The target was a DUF370 domain-containing protein from Eubacteriales, and the sequence used may represent a single domain. Its modelled binding site comprised largely hydrophobic strands, together with helices and loops bearing both nonpolar and charged side chains.

Target sequence: MILHLGGDVVVSMRNIIAIFDIETINASRINREFLHIAEEEGFVRRISDDEPKTFILAEIDKKSVVFLSPISSSTLLKRSSFIDGIALDSKETEGA

Starting sequence of the 89-residue minibinder: SSFIRANIEALKNFIELMKEQIEELRAARKSASGEKRERIDELIEQLKQAIEDYKALVAEGDPTDYFKNAATRLKAQLARMQAEKILAQ

The predicted pose of the binder on its target:
Amino acid sequence: MILHLGGDVVVSMRNIIAIFDIETINASRINREFLHIAEEEGFVRRISDDEPKTFILAEIDKKSVVFLSPISSSTLLKRSSFIDGIALDSKETEGA
Amino acid sequence: SSFIRANIEALKNFIELMKEQIEELRAARKSASGEKRERIDELIEQLKQAIEDYKALVAEGDPTDYFKNAATRLKAQLARMQAEKILAQ
Repeated sequence: MILHLGGDVVVSMRNIIAIFDIETINASRINREFLHIAEEEGFVRRISDDEPKTFILAEIDKKSVVFLSPISSSTLLKRSSFIDGIALDSKETEGA
Repeated sequence: SSFIRANIEALKNFIELMKEQIEELRAARKSASGEKRERIDELIEQLKQAIEDYKALVAEGDPTDYFKNAATRLKAQLARMQAEKILAQ
């Protein structure tokens, strides 16, 4: 299951830890400090020159990465919910 | 609003990864001293806390406090990233 984060960047849903609205990050000193430290330590990948709307925590090939995506968290949530709905249908058929 | 509900299977996988990182940090701690040892102890404690928080999310299926859970997840993720760097040295 793949989620498109903007630009040429796609990520497997299995590799996503969390997706946050960037305003949720900006509203908390602790969360802003995390982003600052993560950027200083080289974990941040900015997908676009556009102002980021979403903050994504992921682990790809055993490497931790933070994506800054120009796609809104609500749009990404809808995409992930559609995929989760498909997976729920598959789990329903498994039953056990 | 934020998307905090991750795939439940992903949360379970990250719990196992954090357990493995703690064991690797314990092994690295044996040969570490001074500042490095103190940082390893801090990372182990942060990972233990993150495991408990992730277990709670798996058990409930939905966080009740997005803001506090977001901060906890970000702290855990930072500890994992810093553990990756220390273990790679």

All structures and binding outcomes were computed rather than measured. Each candidate was built on, and compared with, the best design so far, termed the reference. Replacements always refer to the binder and were carried forward only where stated.

## Candidate 1: Arg73Tyr

Arg73 in helix 3 was replaced with tyrosine; its contacts were unknown because the starting design could not be placed reliably on the target. Predicted binding was far stronger, and this candidate became the reference. Tyr73 lay against target Phe20, suggesting that an aromatic ring suited this hydrophobic strand better than a flexible, charged side chain.

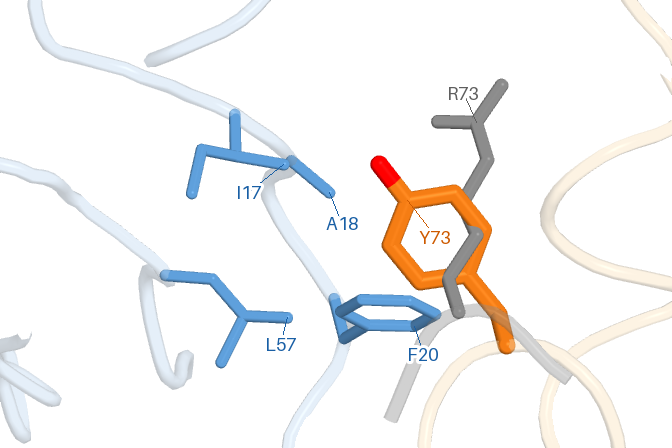
Arg73Tyr, with the old side chain in gray, the new one in orange, and target Ile17, Ala18, Phe20 and Leu57 in blue. The close-ups each come from a single predicted structure, whose polar contacts are dashed; the discussion ignores those that don't recur across predictions.

## Candidate 2: Lys85Arg

Lys85 in helix 3, which touched target Glu41 and hydrogen-bonded to its backbone, became arginine. Predicted binding was essentially unchanged. Arginine kept both interactions and also reached target Phe43, so either long, basic side chain appeared adequate.

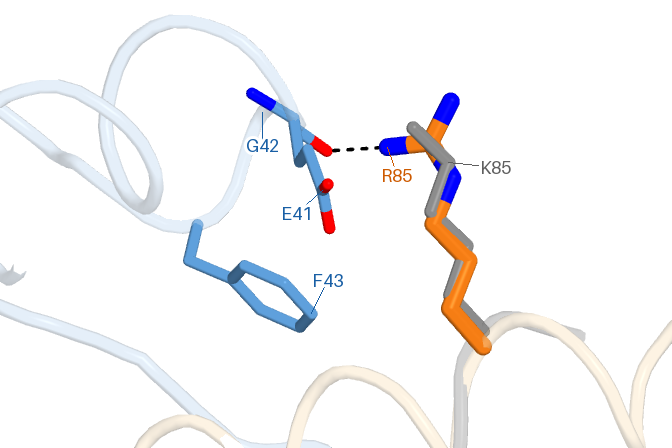
Lys85Arg beside target Glu41, Gly42 and Phe43.

## Candidate 3: Glu84Arg

Arginine replaced Glu84, a helix 3 residue that contacted target Lys63 and Ser64 and hydrogen-bonded to the serine's backbone and side chain. The candidate was a far poorer predicted binder. Arg84 formed a salt bridge with target Glu59 and a hydrogen bond to the target Lys62 backbone. These apparently did not compensate for the original interactions and a lost contact between binder Ala71 and target Ile30.

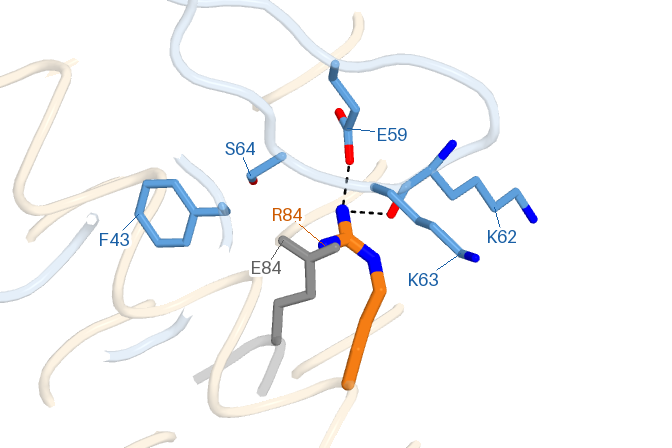
Glu84Arg with target Phe43, Glu59, Lys62, Lys63 and Ser64.

## Candidate 4: Gln77His

Gln77 in helix 3, which rested against target Leu57, was changed to histidine. The replacement was computed to be highly unfavorable. His77 retained Leu57 and added target Ser64, while other contacts were both gained and lost. The contacts did not explain so large an effect.

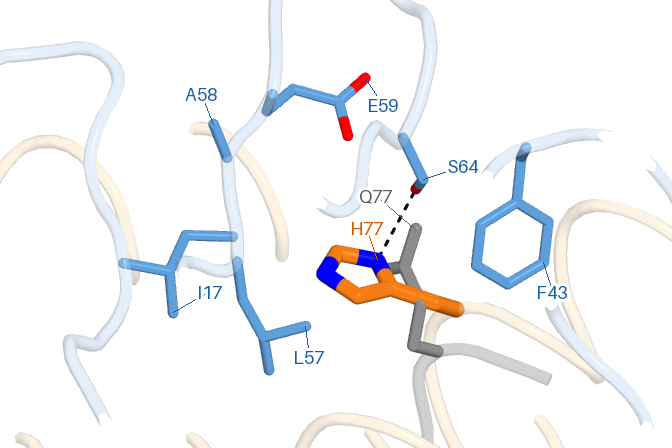
Gln77His, with the old binder superposed on the new pose, near target Ile17, Phe43, Leu57, Glu59 and Ser64.

## Candidate 5: Met81Arg

Met81 in helix 3, nestled among target Phe34, Phe43 and Ser64, was replaced with arginine. This candidate underperformed greatly in silico. The binder shifted, and Arg81 kept Phe43 but left Phe34 and Ser64, forming a salt bridge with target Glu41. A charged group was probably ill suited to the aromatic patch that methionine had occupied.

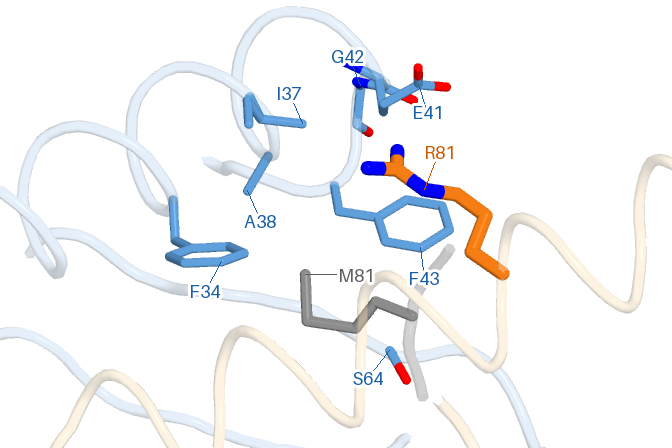
Met81Arg among target Phe34, Ala38, Glu41, Phe43 and Ser64.

## Candidate 6: Ser2Ala and Glu84Leu

Ser2 in helix 1, which had no consistent target contact, became alanine, and Glu84, which engaged target Lys63 and Ser64, became leucine. The predicted effect was strongly negative, and no reliable binding arrangement was obtained. Leucine's inability to reproduce the glutamate hydrogen bonds may have contributed, but neither replacement was tested alone.

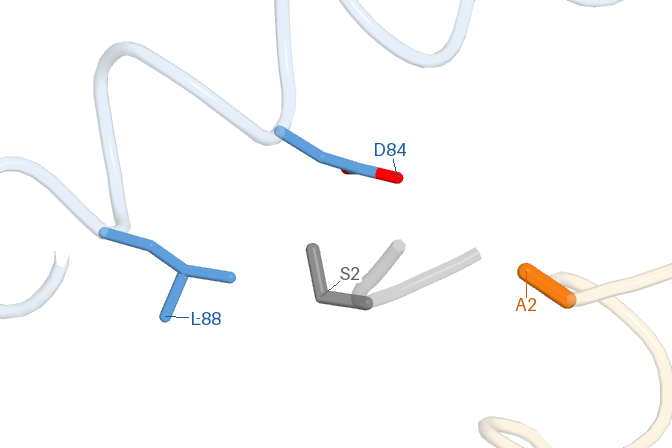
Ser2Ala, with the variant superposed on the earlier pose, near target Asp84 and Leu88.

## Candidate 7: Phe67Glu and Met81Ile

Glutamate replaced loop residue Phe67, which touched target Phe20, and isoleucine replaced Met81, which touched target Phe34, Phe43 and Ser64. Predicted binding was much weaker. In the altered pose, Glu67 had no persistent partner, Ile81 lost Ser64, and binder Gln82 and Lys85 lost hydrogen bonds to target Glu41, although Lys85 gained a salt bridge there. Branched isoleucine may have lacked methionine's reach, but this comparison alone could not separate the replacements.

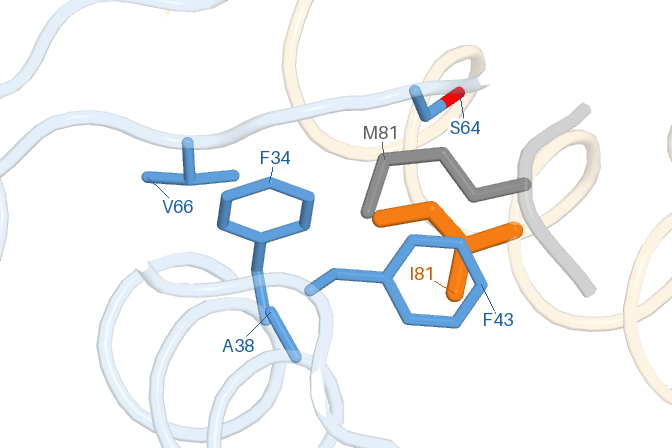
Met81Ile with target Phe34, Ala38, Phe43, Ser64 and Val66.

## Candidate 8: Leu78Tyr

Leu78 in helix 3, which lay against target Phe34 and Ile37, became tyrosine. The result was a poorer predicted binder. Tyr78 kept both partners, but the binder moved, possibly because the larger, more polar ring fitted less well against this target helix.

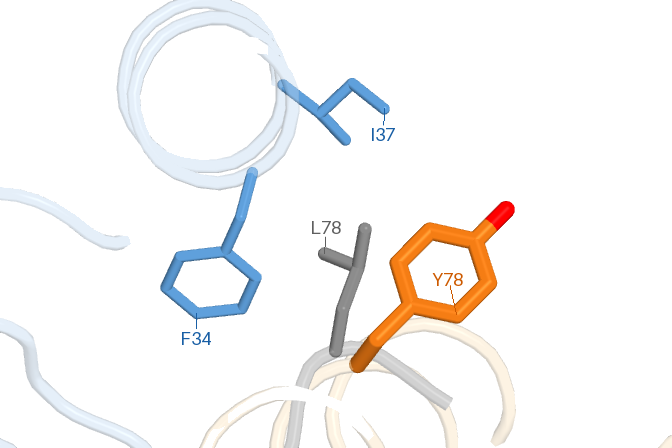
Leu78Tyr beside target Phe34 and Ile37.

## Candidate 9: Met81Trp

Tryptophan was introduced at Met81, the residue contacting target Phe34, Phe43 and Ser64. The candidate underperformed in silico by a wide margin. Trp81 retained only Phe43, the pose changed, and hydrogen bonds from binder Gln82 and Lys85 to target Glu41 disappeared. Taken with arginine and isoleucine, this suggested a preference for a slender, flexible, nonpolar side chain.

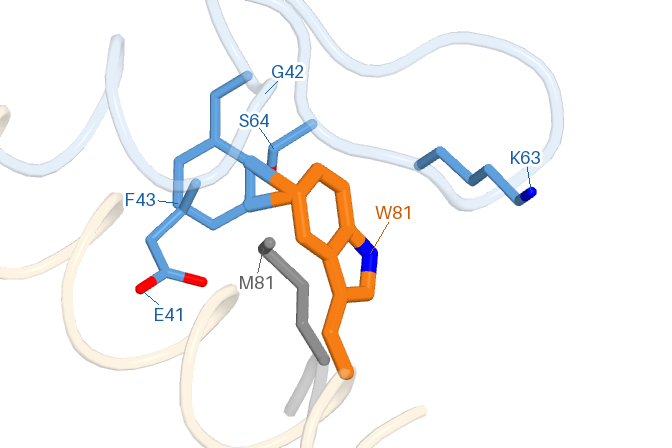
Met81Trp, with the old binder superposed on the new pose, near target Glu41, Phe43, Lys63 and Ser64.

## Candidate 10: Ala70Phe

Ala70 in helix 3, which only grazed target Phe20, Thr24 and Asn31, was changed to phenylalanine. This was computed to be highly unfavorable, and the binder could no longer be positioned with confidence. The space around alanine was probably too small for a ring.

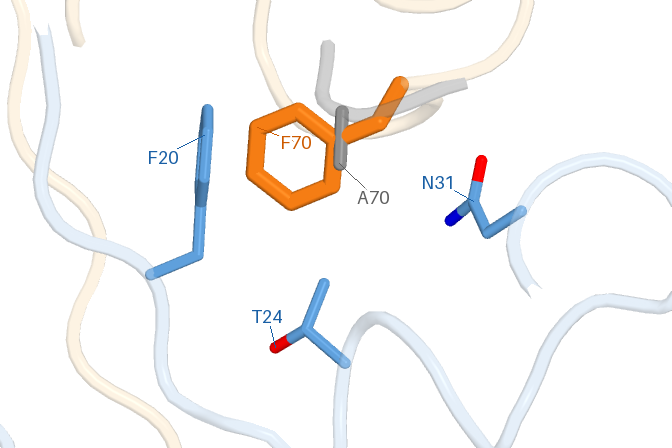
Ala70Phe with target Phe20, Thr24 and Asn31.

## Candidate 11: Phe67Glu

Phe67, the loop residue touching target Phe20, was replaced with glutamate, this time alone. The candidate outperformed the reference in silico and took its place. Glu67 made no lasting target contact, but the binder repositioned. In helix 1, Ile4 gained a backbone hydrogen bond with target Ile19, while Ala6 and Ala10 met target Ile17 and Arg14, respectively. Losses included the contact between binder Tyr73 and target Phe20.

The benefit was probably indirect, arising from a pose that engaged helix 1. The result also implicated Met81Ile in the decline of candidate 7.

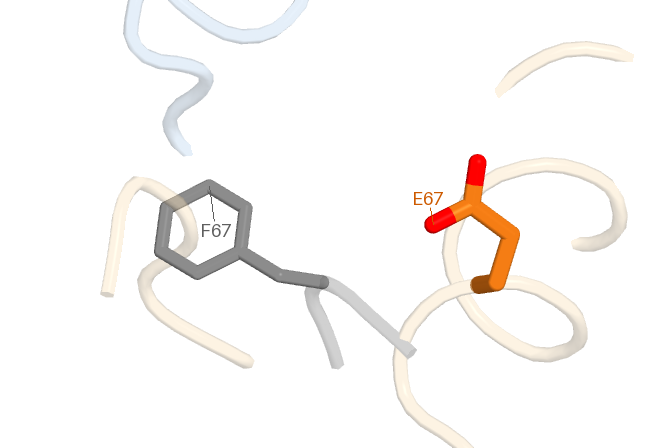
Phe67Glu, with the old binder superposed on the new pose and no target residue near enough to draw.

## Candidate 12: Ser2Ala and Phe14Ser

In helix 1, Ser2 became alanine and Phe14 became serine. In the current reference, Ser2 touched target Asp21 and Thr24, sharing a backbone hydrogen bond with the former, and Phe14 contacted target Asn15, Ile17, Ala58 and Glu59. The predicted effect was positive, and both replacements were carried forward.

The binder shifted again, with Ala2 meeting target Met1 and Ser14 hydrogen-bonding to target Glu59. Binder Phe3 gained target Met13 and Ser80, and binder Ala6 also reached Met13, while the backbone bond from binder Ile4 was lost. Smaller side chains may have let helix 1 settle more favorably, although neither replacement could be credited individually.

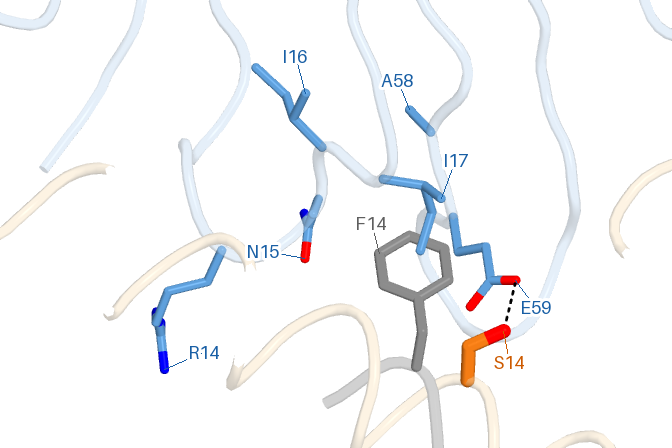
Phe14Ser with target Arg14, Asn15, Ile16, Ile17, Ala58 and Glu59.

## Candidate 13: Glu20Gln

Glu20 in helix 1, which formed a salt bridge with target Lys62, was replaced with glutamine. Predicted binding was weaker. Gln20 made only marginal contact with the lysine, and binder Asn7 lost its hydrogen bond to the target Ile16 backbone. Because glutamine is similar in size to glutamate, the missing charge was the likely cause.

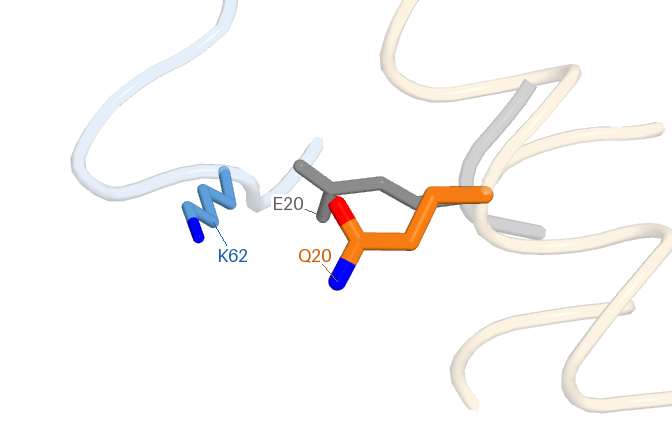
Glu20Gln beside target Lys62.

## Candidate 14: Ser14Asn

Asparagine replaced Ser14, which hydrogen-bonded to target Glu59. The predicted effect was roughly neutral, and the reference was retained. Asn14 instead leaned on target Ile17. Binder Gln77 and Arg80 lost their polar interactions with Glu59, perhaps offset by new packing of binder Leu17 against that glutamate and of Gln77 against target Phe34.

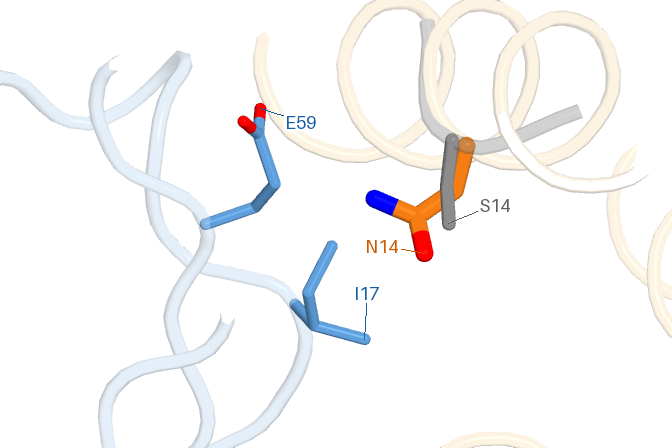
Ser14Asn with target Ile17 and Glu59.

## Candidate 15: Ser14Lys and Tyr73Trp

Ser14, bonded to target Glu59, became lysine, while Tyr73, now lying across target Ile17, Ala18 and Phe20, became tryptophan. This was a much poorer predicted binder. Lys14 found no stable partner, and Trp73 touched target Ile17 and Leu57. The binder moved, and its Phe3 and Ala6 separated from target Met13. Added bulk at either position could have been responsible.

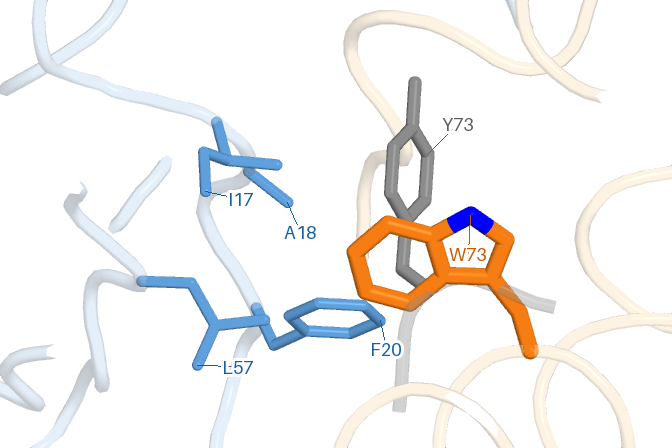
Tyr73Trp with target Ile17, Ala18, Phe20 and Leu57.

## Candidate 16: Tyr66Phe and Glu84Met

Loop residue Tyr66, which covered target Ala18, Ile19 and Phe20, became phenylalanine. Glu84, which contacted target Phe43 and Lys63 and hydrogen-bonded to target Ser64, became methionine. The candidate performed about as well as the reference in silico and was not carried forward.

Phe66 kept its partners and added target Leu77, whereas Met84 kept Phe43 and Lys63 but lost Ser64. The hydrogen bonds to serine thus appeared dispensable in this setting, although a gain at one position could have masked a loss at the other.

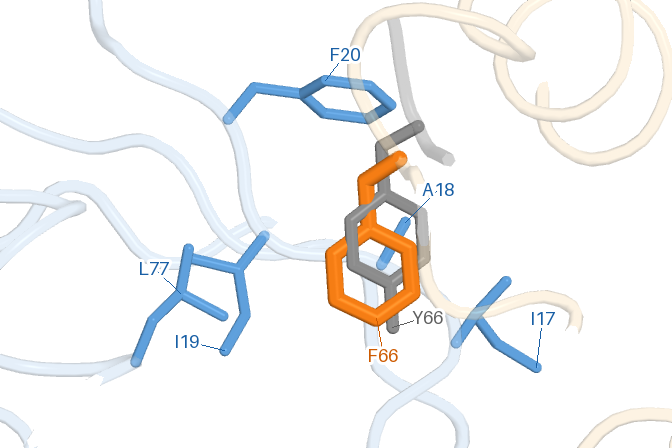
Tyr66Phe with target Ile17, Ala18, Ile19, Phe20 and Leu77.

## Candidate 17: Ala70Ile

Ala70, which sat against target Phe20, was replaced with isoleucine. The change was computed to be unfavorable. Ile70 additionally reached target Thr24, but the binder was displaced and its Asn7 lost hydrogen bonds to the backbone of target Ile16 and Ile17. As with phenylalanine, a larger side chain here seemed to hinder close approach.

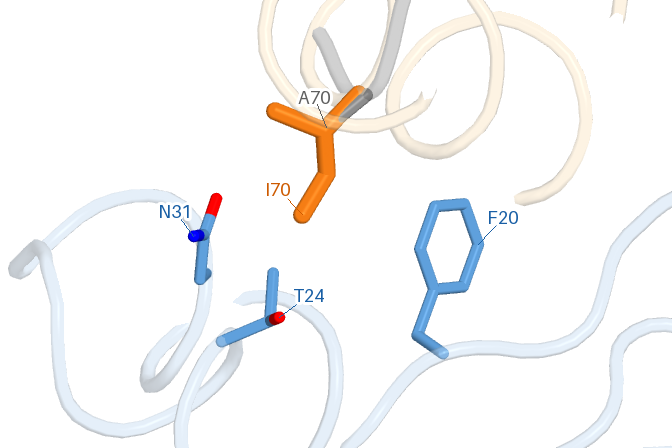
Ala70Ile beside target Phe20, Thr24 and Asn31.

## Candidate 18: Tyr73Phe

Phenylalanine replaced Tyr73, removing the hydroxyl from the ring that contacted target Ile17, Ala18 and Phe20. The candidate underperformed in silico. Phe73 kept those partners and added target Leu57, but in the shifted pose binder Tyr66 lost target Ala18 and Ile19, and binder Ala6 lost target Met13. The hydroxyl may have helped orient the ring, although no hydrogen bond was identified to explain the preference.

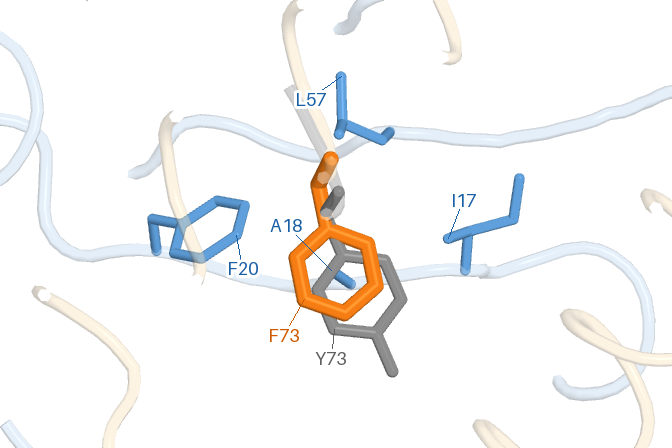
Tyr73Phe with target Ile17, Ala18, Phe20 and Leu57.

## Overall design and interface preferences

Candidate 12 was the best design overall, carrying Ser2Ala, Phe14Ser, Phe67Glu and Arg73Tyr. It was a far better predicted binder than the starting design, and its interface was modelled with confidence.

Final sequence: SAFIRANIEALKNSIELMKEQIEELRAARKSASGEKRERIDELIEQLKQAIEDYKALVAEGDPTDYEKNAATYLKAQLARMQAEKILAQ

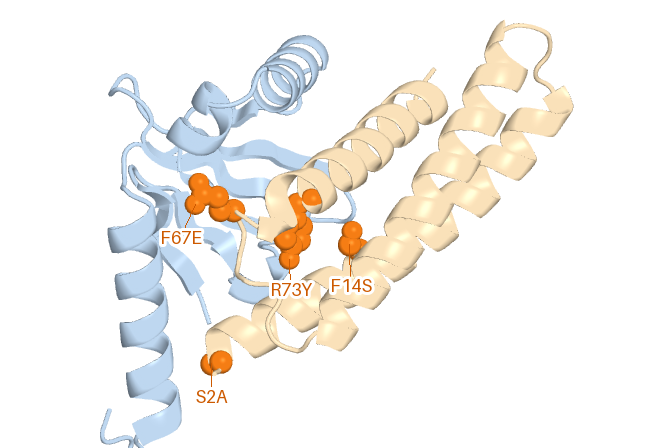
The final complex, with the target in pale blue, the binder in pale orange and side chains differing from the start as orange spheres.

The predictions favored a hydrophobic center built on binder helix 3 and the preceding loop. Tyrosine was preferred at position 73, lying with an aromatic residue at 66 along the target strand from Ile17 to Phe20, and position 70 was best left as a small alanine. Binder Leu74 contacted target Phe20, Phe34, Phe55 and Leu57, although it was never varied. Leucine at 78 and flexible methionine at 81 suited the surface formed by target Phe34, Ile37 and Phe43. Glutamate was preferred to phenylalanine at binder position 67, apparently by allowing helix 1 to engage; in the final model, that helix placed Phe3 and Ala6 on target Met13 and Asn7 on the backbone of target Ile16 and Ile17.

At the polar edge, the favored design set Gln77 and Arg80 against target Glu59 and an acidic residue at 20 against target Lys62. Lysine or arginine served at 85, beside target Glu41, as did serine or asparagine at 14 when position 2 was alanine. Glutamate at 84 suited target Ser64, with methionine tolerated alongside Tyr66Phe. The predictions argued against added bulk at 70 or 78, charged, branched or bulky residues at 81, histidine at 77, arginine at 73 or 84, and removal of the charge at 20 or the hydroxyl at 73.